The target was ribosome-associated translation inhibitor RaiA, from a Lentisphaerota bacterium.

Target sequence: MQIEVTARHVSVNAELQARAQAKAEALLKEFPKIEHIHIVLDRERSMYVVEYAVQHKRVPIINGSDTNENMITASDNAYNKVWSQLRKHYDKLYGFHRERSTIREPNA

Starting nanobody, numbered sequentially along the chain: EVQLVESGGGLVQAGGSLRLSCAASGSLSSIELAGWYRQAPGKQRVVVASINSKGFTIYSNSVKGRFTISRDNAKNTVYLQMNSLKPEDTAVYYCWLDDSSDNDYWGQGTQVTVSS

Computed backbone of the complex, before any changes:
């Protein structure tokens, strides 16, 4: 329920849906306190459209999308857009804590 | 136990202003991050503004330029000044905060209704 992948107008295989799922899981691991990630995989004529909507407990909703002839490229670009926005917000709100955490993270 | 109490909501005409307050009570370690989210009927909660312990702020695009978040650490209080209100701002507004011990707290919410 925390991750939702929707395919529209694409008879796109489970591999692309699984790839989107894995990207959402990577965001959850890197950015604590995300509440929900919705990824839409769509096709409009000869173009693929990928949209991310990220709801986070502490920052405003983050949206990113891309349109491309290649679905993987559209997905990667949309992911990078939301990743960059999340990183910017995290650095702004948590930047000094991140630097300490990165240096001192112990073996698990 | 920490309790958050929101106040300042109500009914206001479009173009008007309201100032929400969120007062924290009880034993509270320092506030690391605080903010406001809102929930309109049938929609998921969305954060409108956040402020950290150093005063850095983030606003959603829908409220940027109209809303201002601020804090008074001496009173353990967070404010949301809402100007140029629009009917789409109608929602229940909740404050939240994170303290230095990684605890988070949420208020009970205050209704804001903006009429045209």
């Amino acid at each position: 329920m925390q991750i939702e992948v929707t395919a529209r107008h694409v008879s796109v295989n489970a591999e692309l849906q699984a790839r989107a799922q894995a990207k959402a899981e990577a965001l959850l691991k890197e950015f604590p306190k995300i509440e929900h990630i919705h990824i839409v995989l769509d096709r409009e004529r000869s173009m693929y459209v990928v949209e991310y909507a990220v709801q986070h407990k502490r920052v405003p909703i983050i949206n990113g999308s891309d349109t491309n002839e290649n679905m993987i490229t559209a997905s990667d670009n949309a992911y990078n857009k939301v990743w960059s926005q999340l990183r910017k917000h995290y650095d702004k709100l948590y930047g000094f804590h991140r630097e300490r955490s990165t240096i001192r993270e112990p073996n698990a | 136990e920490v309790q958050l109490v929101e106040s300042g909501g109500g009914l206001v005409q479009a173009g008007g202003s309201l100032r929400l307050s969120c007062a924290a009570s009880g034993s509270l370690s320092s506030i690391e991050l605080a903010g406001w989210y809102r929930q309109a009927p049938g929609k998921q909660r969305v954060v409108v503004a956040s402020i950290n312990s150093k005063g850095f702020t983030i606003y959603s695009n829908s409220v940027k330029g109209r809303f201002t978040i601020s804090r008074d650490n001496a009173k353990n209080t967070v404010y949301l000044q809402m100007n140029s209100l629009k009917p789409e701002d109608t929602a229940v507004y909740y404050c939240w905060l994170d303290d230095s011990s990684d605890n988070d707290y949420w208020g009970q919410g205050t209704q804001v209704t903006v009429s045209s």

Every structure and change in binding described here was predicted, not measured.

The first variant carried N52M, in CDR2. Binder Asn52 had rested against target Leu93 and hydrogen-bonded to its backbone. Under this swap, predicted affinity fell far below that of the starting design, which remained the current lead. No reliable bound structure emerged. Methionine cannot donate a side-chain hydrogen bond as asparagine does, which probably explained the loss.

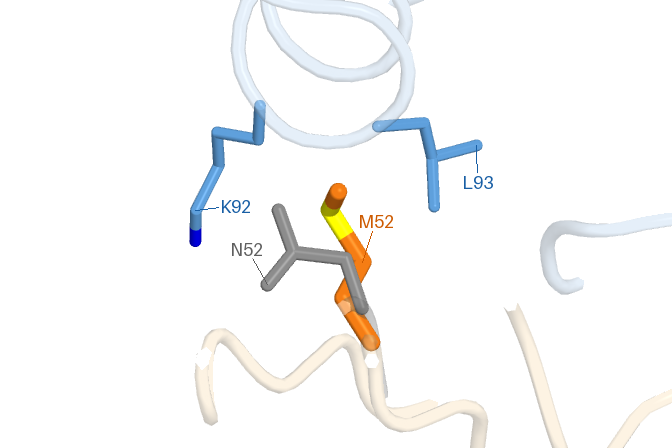
N52M beside target Lys92 and Leu93, with the old side chain gray, the new one orange and target residues blue. Dashes in these pictures mark polar contacts in a single prediction; the description keeps to bonds found in a majority of the models.

D104E lengthened an acidic CDR3 side chain that had formed a salt bridge with target Arg58. With this swap, the binder was expected to bind more avidly, and the variant became the current lead. Binder Glu104 paired with target Lys33 and Lys57 as well as Arg58. The extra methylene presumably let the same charge reach further into this basic patch.

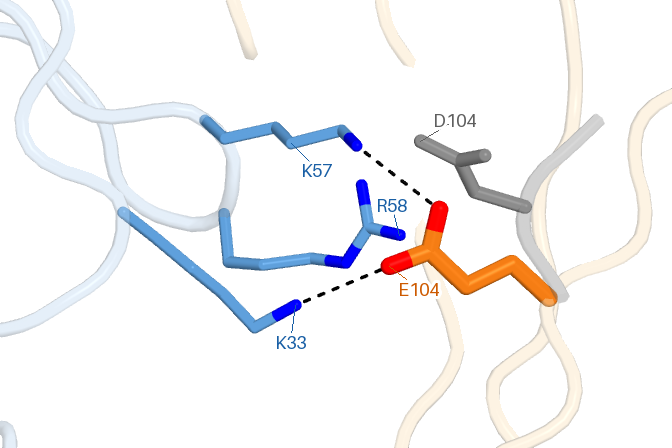
D104E with target Lys33, Lys57 and Arg58.

Next, F56G was combined with E104D. Binder Phe56 had lain against target Lys92 and Leu93, while binder Glu104 engaged the basic patch. This variant was predicted to bind far less tightly than the current lead and was dropped. It could not be placed on the target with confidence. Undoing the previous gain likely cost something, and glycine may also have made CDR2 too flexible.

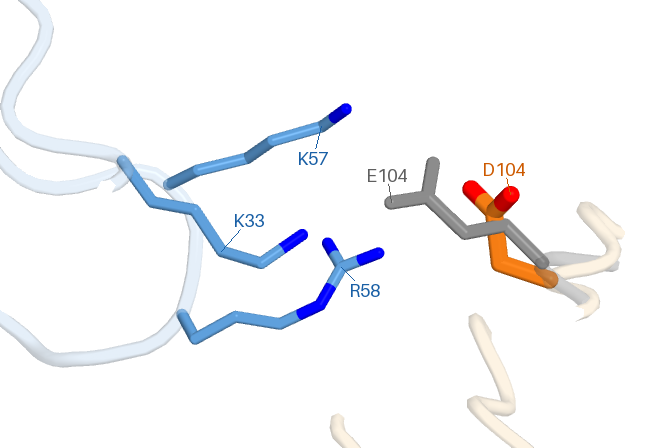
E104D laid onto the earlier pose, with target Lys33, Lys57 and Arg58.

L33Q and D102Y came together. Binder Leu33, in CDR1, had touched target Arg58, Leu93 and Tyr94, whereas Asp102, in CDR3, had no lasting contact. The pair severely impaired modelled binding and was discarded. No dependable pose was found. A polar amide may have suited that largely hydrophobic spot poorly, but the removal of an acid could also have mattered.

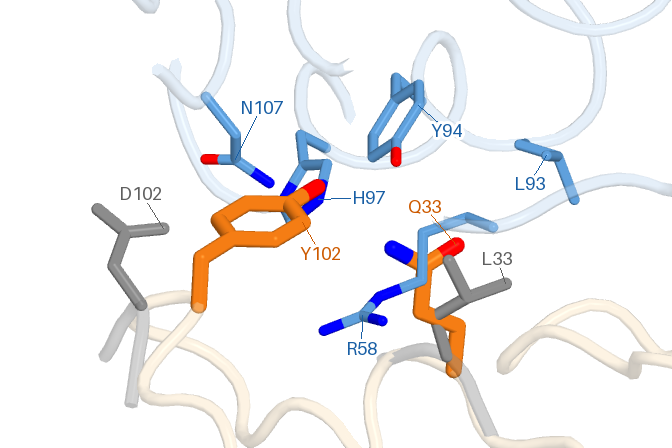
L33Q and D102Y laid onto the earlier pose, with target Arg58, Leu93, Tyr94, His97 and Asn107.

Another variant combined F56D, I58V and W96S. In CDR2, Phe56 had contacted target Lys92 and Leu93, and Ile58 had sat among target Pro60, His89 and Leu93. In CDR3, Trp96 had leaned on target Arg58. The computed verdict was a more stable complex, and all three swaps entered the current lead.

Binder Asp56 kept only the contact with target Lys92, while binder Val58 retained its predecessor's partners and added that lysine. Binder Ser96 hydrogen-bonded to target Arg58 through both backbone and side chain. Nearby, binder Ser50 settled against target Arg58 and Leu93, and binder Asp98 gained a salt bridge to target Lys57, although binder Glu104 lost its bridges to target Lys33 and Arg58. Trading a bulky ring for a hydroxyl may have seated the arginine better, but no single swap could be credited.

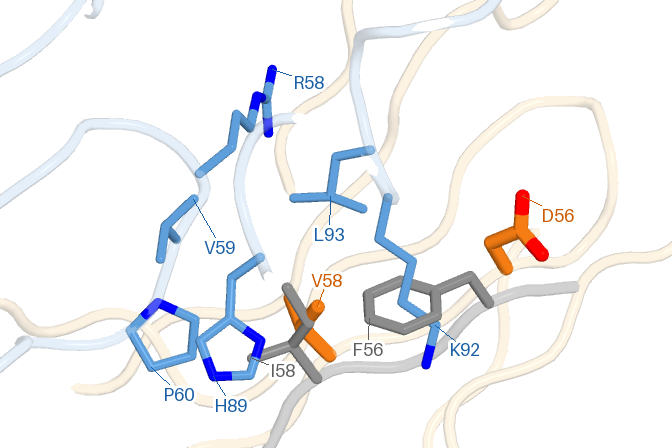
I58V and F56D with target Arg58, Val59, Pro60, His89, Lys92 and Leu93.

T57R and V58F altered neighbours in CDR2. The backbone of binder Thr57 had hydrogen-bonded to target Lys92, and binder Val58 had nestled among target Pro60, His89, Lys92 and Leu93. The swaps greatly weakened predicted affinity and were not kept. The pose shifted: binder Arg57 found no steady partner, and binder Phe58 touched only target Pro60 and Leu93. Binder Tyr37 and Ser50 lost their hydrogen bonds to the target backbone, despite new contacts elsewhere with target Lys33 and Arg58. The ring may have been too large, or the new arginine unwelcome near a target lysine.

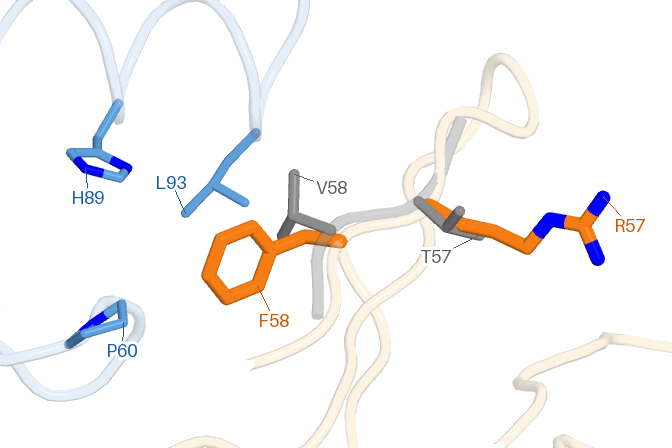
V58F and T57R with target Pro60, His89 and Leu93, the old binder laid onto the new pose.

L28I and L33I exchanged two CDR1 leucines for their isomer. Binder Leu28 had no regular partner, and binder Leu33 had touched target Leu93 and Tyr94. Under these swaps, computed affinity held about steady, so the current lead stayed. Binder Ile28 remained out of contact, while Ile33 kept both partners and added target Arg58. Either aliphatic shape apparently served, and the added contact brought no evident benefit.

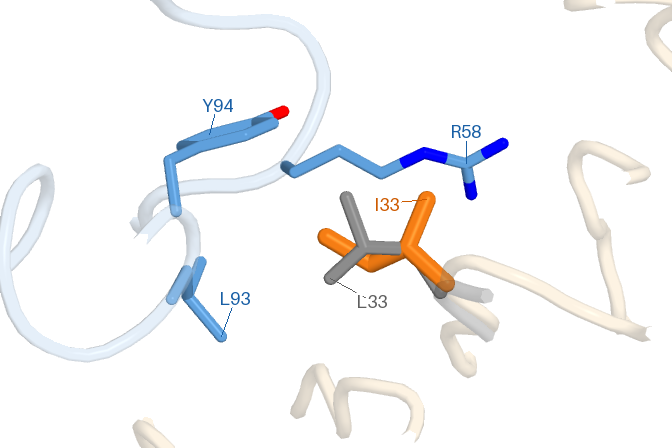
L33I with target Arg58, Leu93 and Tyr94.

S50Y replaced a CDR2 serine that had hydrogen-bonded to the backbone of target Arg58 and fitted against both that residue and target Leu93. With tyrosine there, the binder was expected to bind far less avidly, and the swap was rejected. Modelling gave no convincing complex. Both residues carry a hydroxyl, but tyrosine holds it much further out, on a ring that probably had no room.

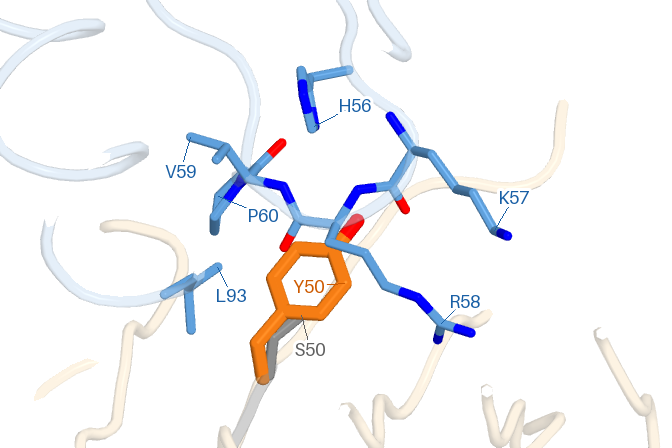
S50Y laid onto the earlier pose, with target His56 through Pro60 and Leu93.

G35Q, S50G and N52I were tried together. Binder Gly35 had grazed target Arg58, and binder Ser50 had bonded to that arginine's backbone. Binder Asn52 had bonded to the backbone of target Lys92 and Leu93. The variant was predicted to bind much less tightly than the current lead, which stood. Its placement was uncertain. Removing two side chains that gripped the target backbone was a plausible cause, as was crowding by the glutamine.

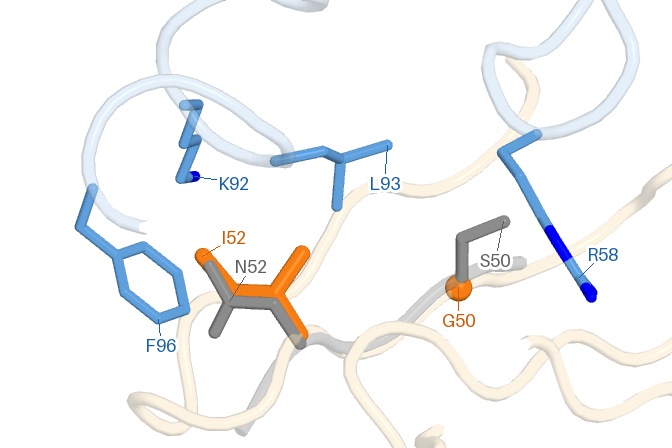
N52I and S50G laid onto the earlier pose, with target Arg58, Lys92, Leu93 and Phe96.

The next variant carried V58A, S96W and S100A. Binder Val58 had contacted target Pro60, His89, Lys92 and Leu93, binder Ser96 had hydrogen-bonded to target Arg58, and binder Ser100 had no consistent contact. The combination badly impaired predicted binding and was set aside. There was no trustworthy structure to inspect. Alanine may have left a gap while the returning tryptophan removed a useful hydroxyl, but this variant could not separate the effects.

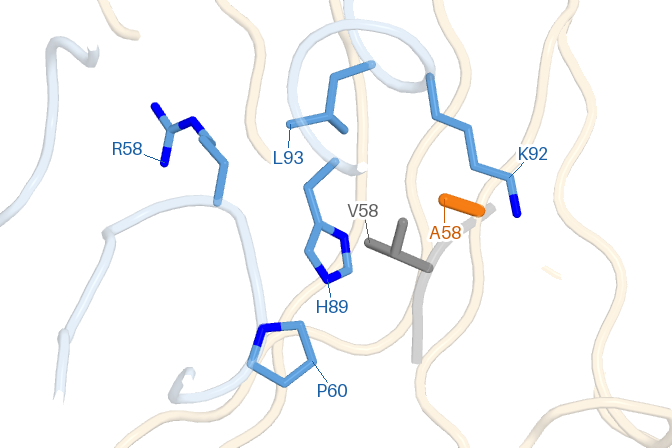
V58A with target Arg58, Pro60, His89, Lys92 and Leu93.

A34Q enlarged a CDR1 residue that had only brushed target Arg58. The swap was computed to destabilize binding and was not retained. Binder Gln34 made no steady contact. Target Arg58 lost its packing with binder Ser50 and its bond to the backbone of binder Ser96, though it regained a salt bridge with binder Glu104. Binder Asp98 also let go of target Lys57. The larger side chain seemed to act indirectly, by disturbing its neighbours.

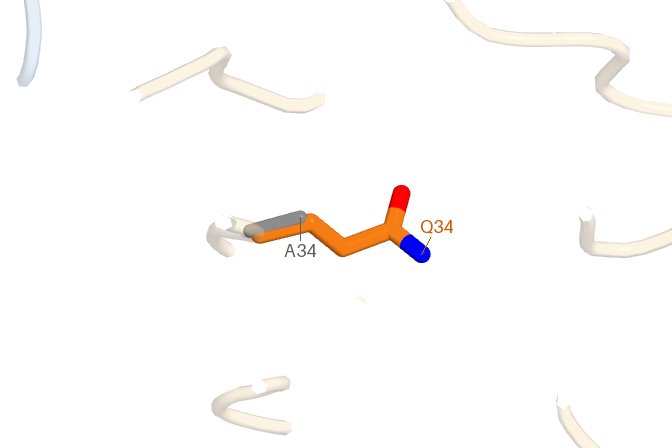
A34Q, the old binder laid onto the new pose, with no target residue close enough to draw.

E104Y put an aromatic ring where binder Glu104 had lain against target Lys57 and formed a salt bridge with it. This sharply weakened predicted affinity, leaving the current lead in place. No clear binding mode emerged. Since both aspartate and glutamate had formed salt bridges from this position, loss of the negative charge was the likeliest reason.

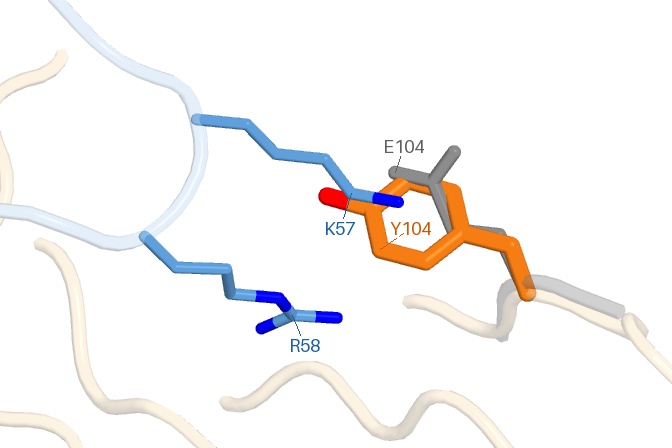
E104Y laid onto the earlier pose, with target Lys57 and Arg58.

L33I returned, now with D98K. Binder Leu33 had touched target Leu93 and Tyr94, and Asp98, in CDR3, had formed salt bridges with target Lys57 and Arg58. Under this pair, modelled affinity dropped steeply, and neither swap was kept. The complex could not be modelled reliably. Because L33I had been tolerated earlier, suspicion fell on D98K, which placed a positive charge opposite two others.

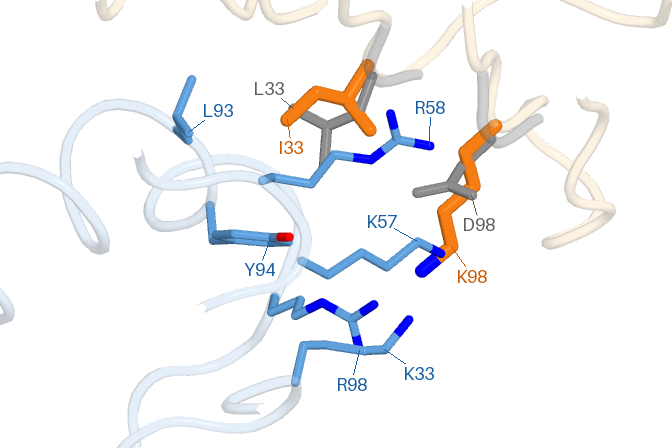
L33I and D98K laid onto the earlier pose, with target Lys33, Lys57, Arg58, Leu93 and Tyr94.

N52I was then paired with T57G. The side chain of binder Asn52 had bonded to the backbone of target Lys92 and Leu93, and the backbone of binder Thr57 to that same lysine. With these swaps, the binder was expected to hold the target far less avidly, and the variant was dropped. Its pose remained unresolved. Isoleucine, like methionine, lacks the amide that probably secured this loop, and glycine may have loosened it further.

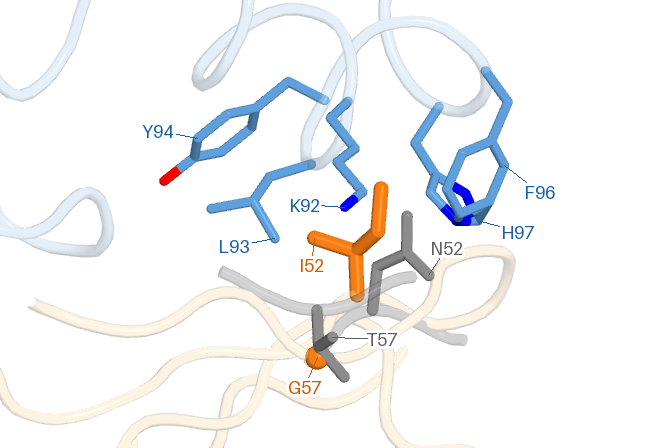
N52I and T57G laid onto the earlier pose, with target Lys92, Leu93, Tyr94, Phe96 and His97.

T57A and L97Y followed. Binder Thr57 had bonded through its backbone to target Lys92, and Leu97, in CDR3, had scarcely reached target Arg58. This variant was predicted to bind more tightly and became the current lead. Binder Ala57 kept the backbone bond, which did not require threonine's side chain, and binder Tyr97 still only skimmed the arginine. The contacts did not explain the gain or assign it to either swap.

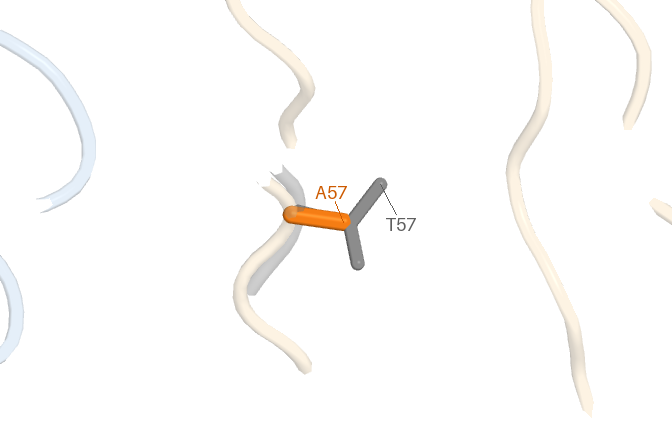
T57A, with no target residue close enough to draw.

G35Q, N52F and A57Q were combined next. Binder Gly35 had lightly touched target Arg58, binder Asn52 had bonded to the backbone of target Lys92 and Leu93, and binder Ala57 had made its backbone bond to that lysine. The set strongly impaired computed binding and was discarded. No credible pose resulted. Loss of the asparagine again offered an explanation, although added bulk at any of the three sites could have contributed.

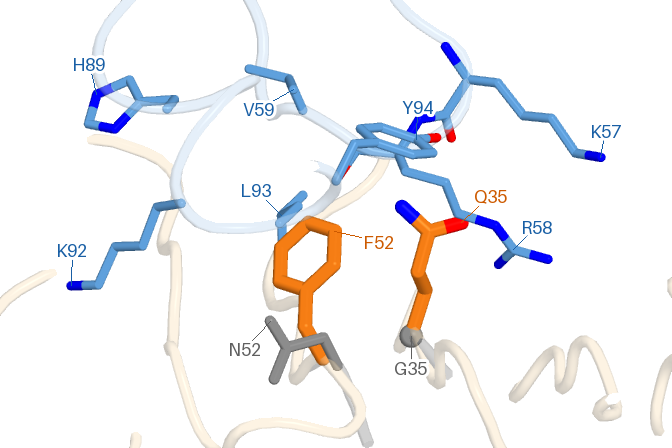
N52F and G35Q laid onto the earlier pose, with target residues including Arg58, Lys92 and Leu93.

Another variant joined I51V with D102I. Binder Ile51 had made only glancing contact with target Leu93, while binder Asp102 by now formed a salt bridge with target Lys33. The predicted verdict was a much less stable complex, so the current lead was unchanged. Binder Val51 kept the marginal contact, but Ile102 had no steady partner. The lost charge pair was the visible suspect, though valine might have altered packing within the nanobody.

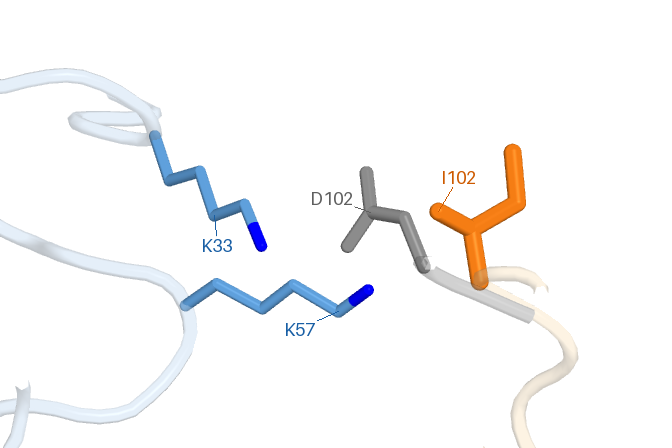
D102I with target Lys33 and Lys57.

A57E, S96L and D98E came as a set. Binder Ala57 had bonded through its backbone to target Lys92, binder Ser96 had hydrogen-bonded to target Arg58, and binder Asp98 had paired with target Lys57 and Arg58. The swaps greatly weakened expected affinity and were not adopted.

Binder Glu57 preserved the backbone bond, but binder Leu96 merely rested against the arginine. Binder Glu98 kept target Arg58, traded target Lys57 for Lys33, and hydrogen-bonded to target Tyr94. Binder Leu33 and Glu104 picked up target Arg58, while Glu104 lost its packing on target Lys57. The new contacts apparently did not make up for the lost serine hydrogen bond and the looser hold on that lysine, though no swap was isolated.

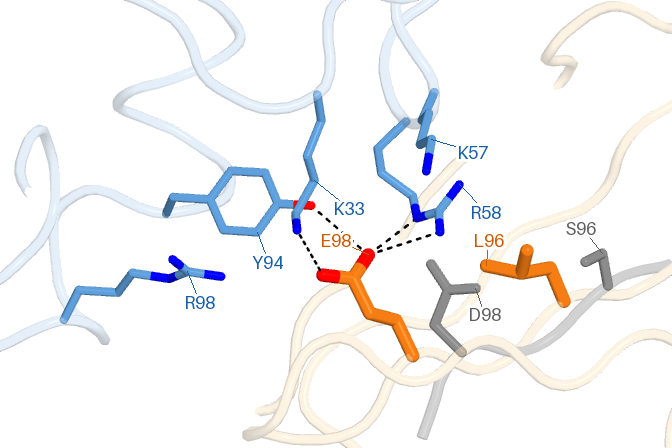
D98E and S96L with target Lys33, Lys57, Arg58, Tyr94 and Arg98.

V58A was tried alone, trimming the binder valine that had sat among target Pro60, His89, Lys92 and Leu93. Under this swap, predicted affinity fell sharply, and valine was retained. Binder Ala58 reached only target Pro60 and Leu93, and binder Ser60 lost contact with that proline. Alanine was probably too small to fill the space, which could also help explain the earlier three-swap variant containing it.

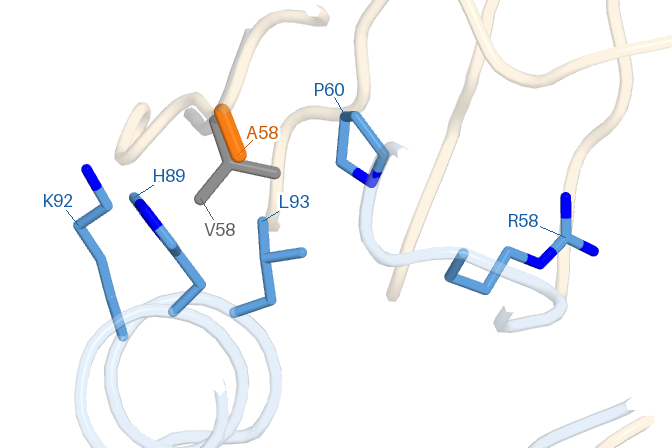
V58A with target Arg58, Pro60, His89, Lys92 and Leu93.

The best design overall was the lead established by T57A and L97Y, which also carried F56D, I58V, W96S and D104E. It was predicted to bind far better than the starting nanobody, with moderate confidence in the modelled interface.

Final sequence: EVQLVESGGGLVQAGGSLRLSCAASGSLSSIELAGWYRQAPGKQRVVVASINSKGDAVYSNSVKGRFTISRDNAKNTVYLQMNSLKPEDTAVYYCSYDDSSDNEYWGQGTQVTVSS

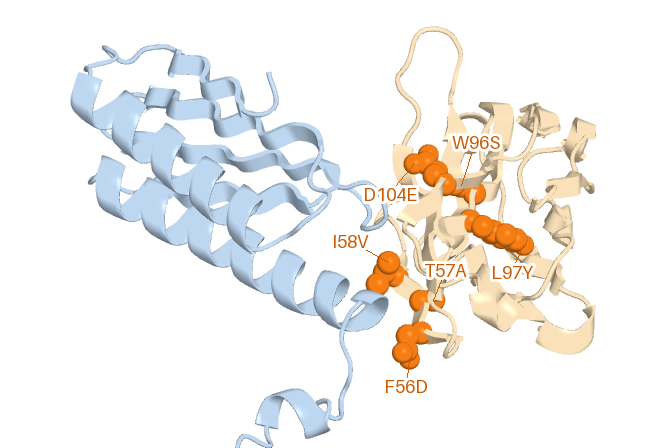
The whole final complex, with the target pale blue, the binder pale orange and side chains that differ from the start as orange spheres.

Taken together, the predictions favored an acidic CDR3 facing the target's basic patch. Binder Asp98 paired with target Lys57 and Arg58, binder Asp102 with target Lys33, and binder Glu104 with target Lys57. They also favored hydrogen-bonding side chains at close quarters: binder Tyr37, Ser50 and Ser96 surrounded target Arg58, while binder Asn52 held the backbone of target Lys92 and Leu93. Binder position 57 bonded through its own backbone, and alanine sufficed there.

On the target's hydrophobic surface, the predictions favored medium-sized aliphatic residues. That meant leucine or isoleucine at binder position 33, against target Leu93 and Tyr94, and valine or isoleucine at binder position 58, between target Pro60 and Leu93. Framework Val47, never varied, covered target Arg58 through Pro60. The changes to avoid, several seen only in combination, were adding bulk at binder positions 34, 35 or 50, replacing binder Asn52 with a hydrophobic residue, putting alanine or an aromatic ring at binder position 58, and neutralizing or reversing the CDR3 acids.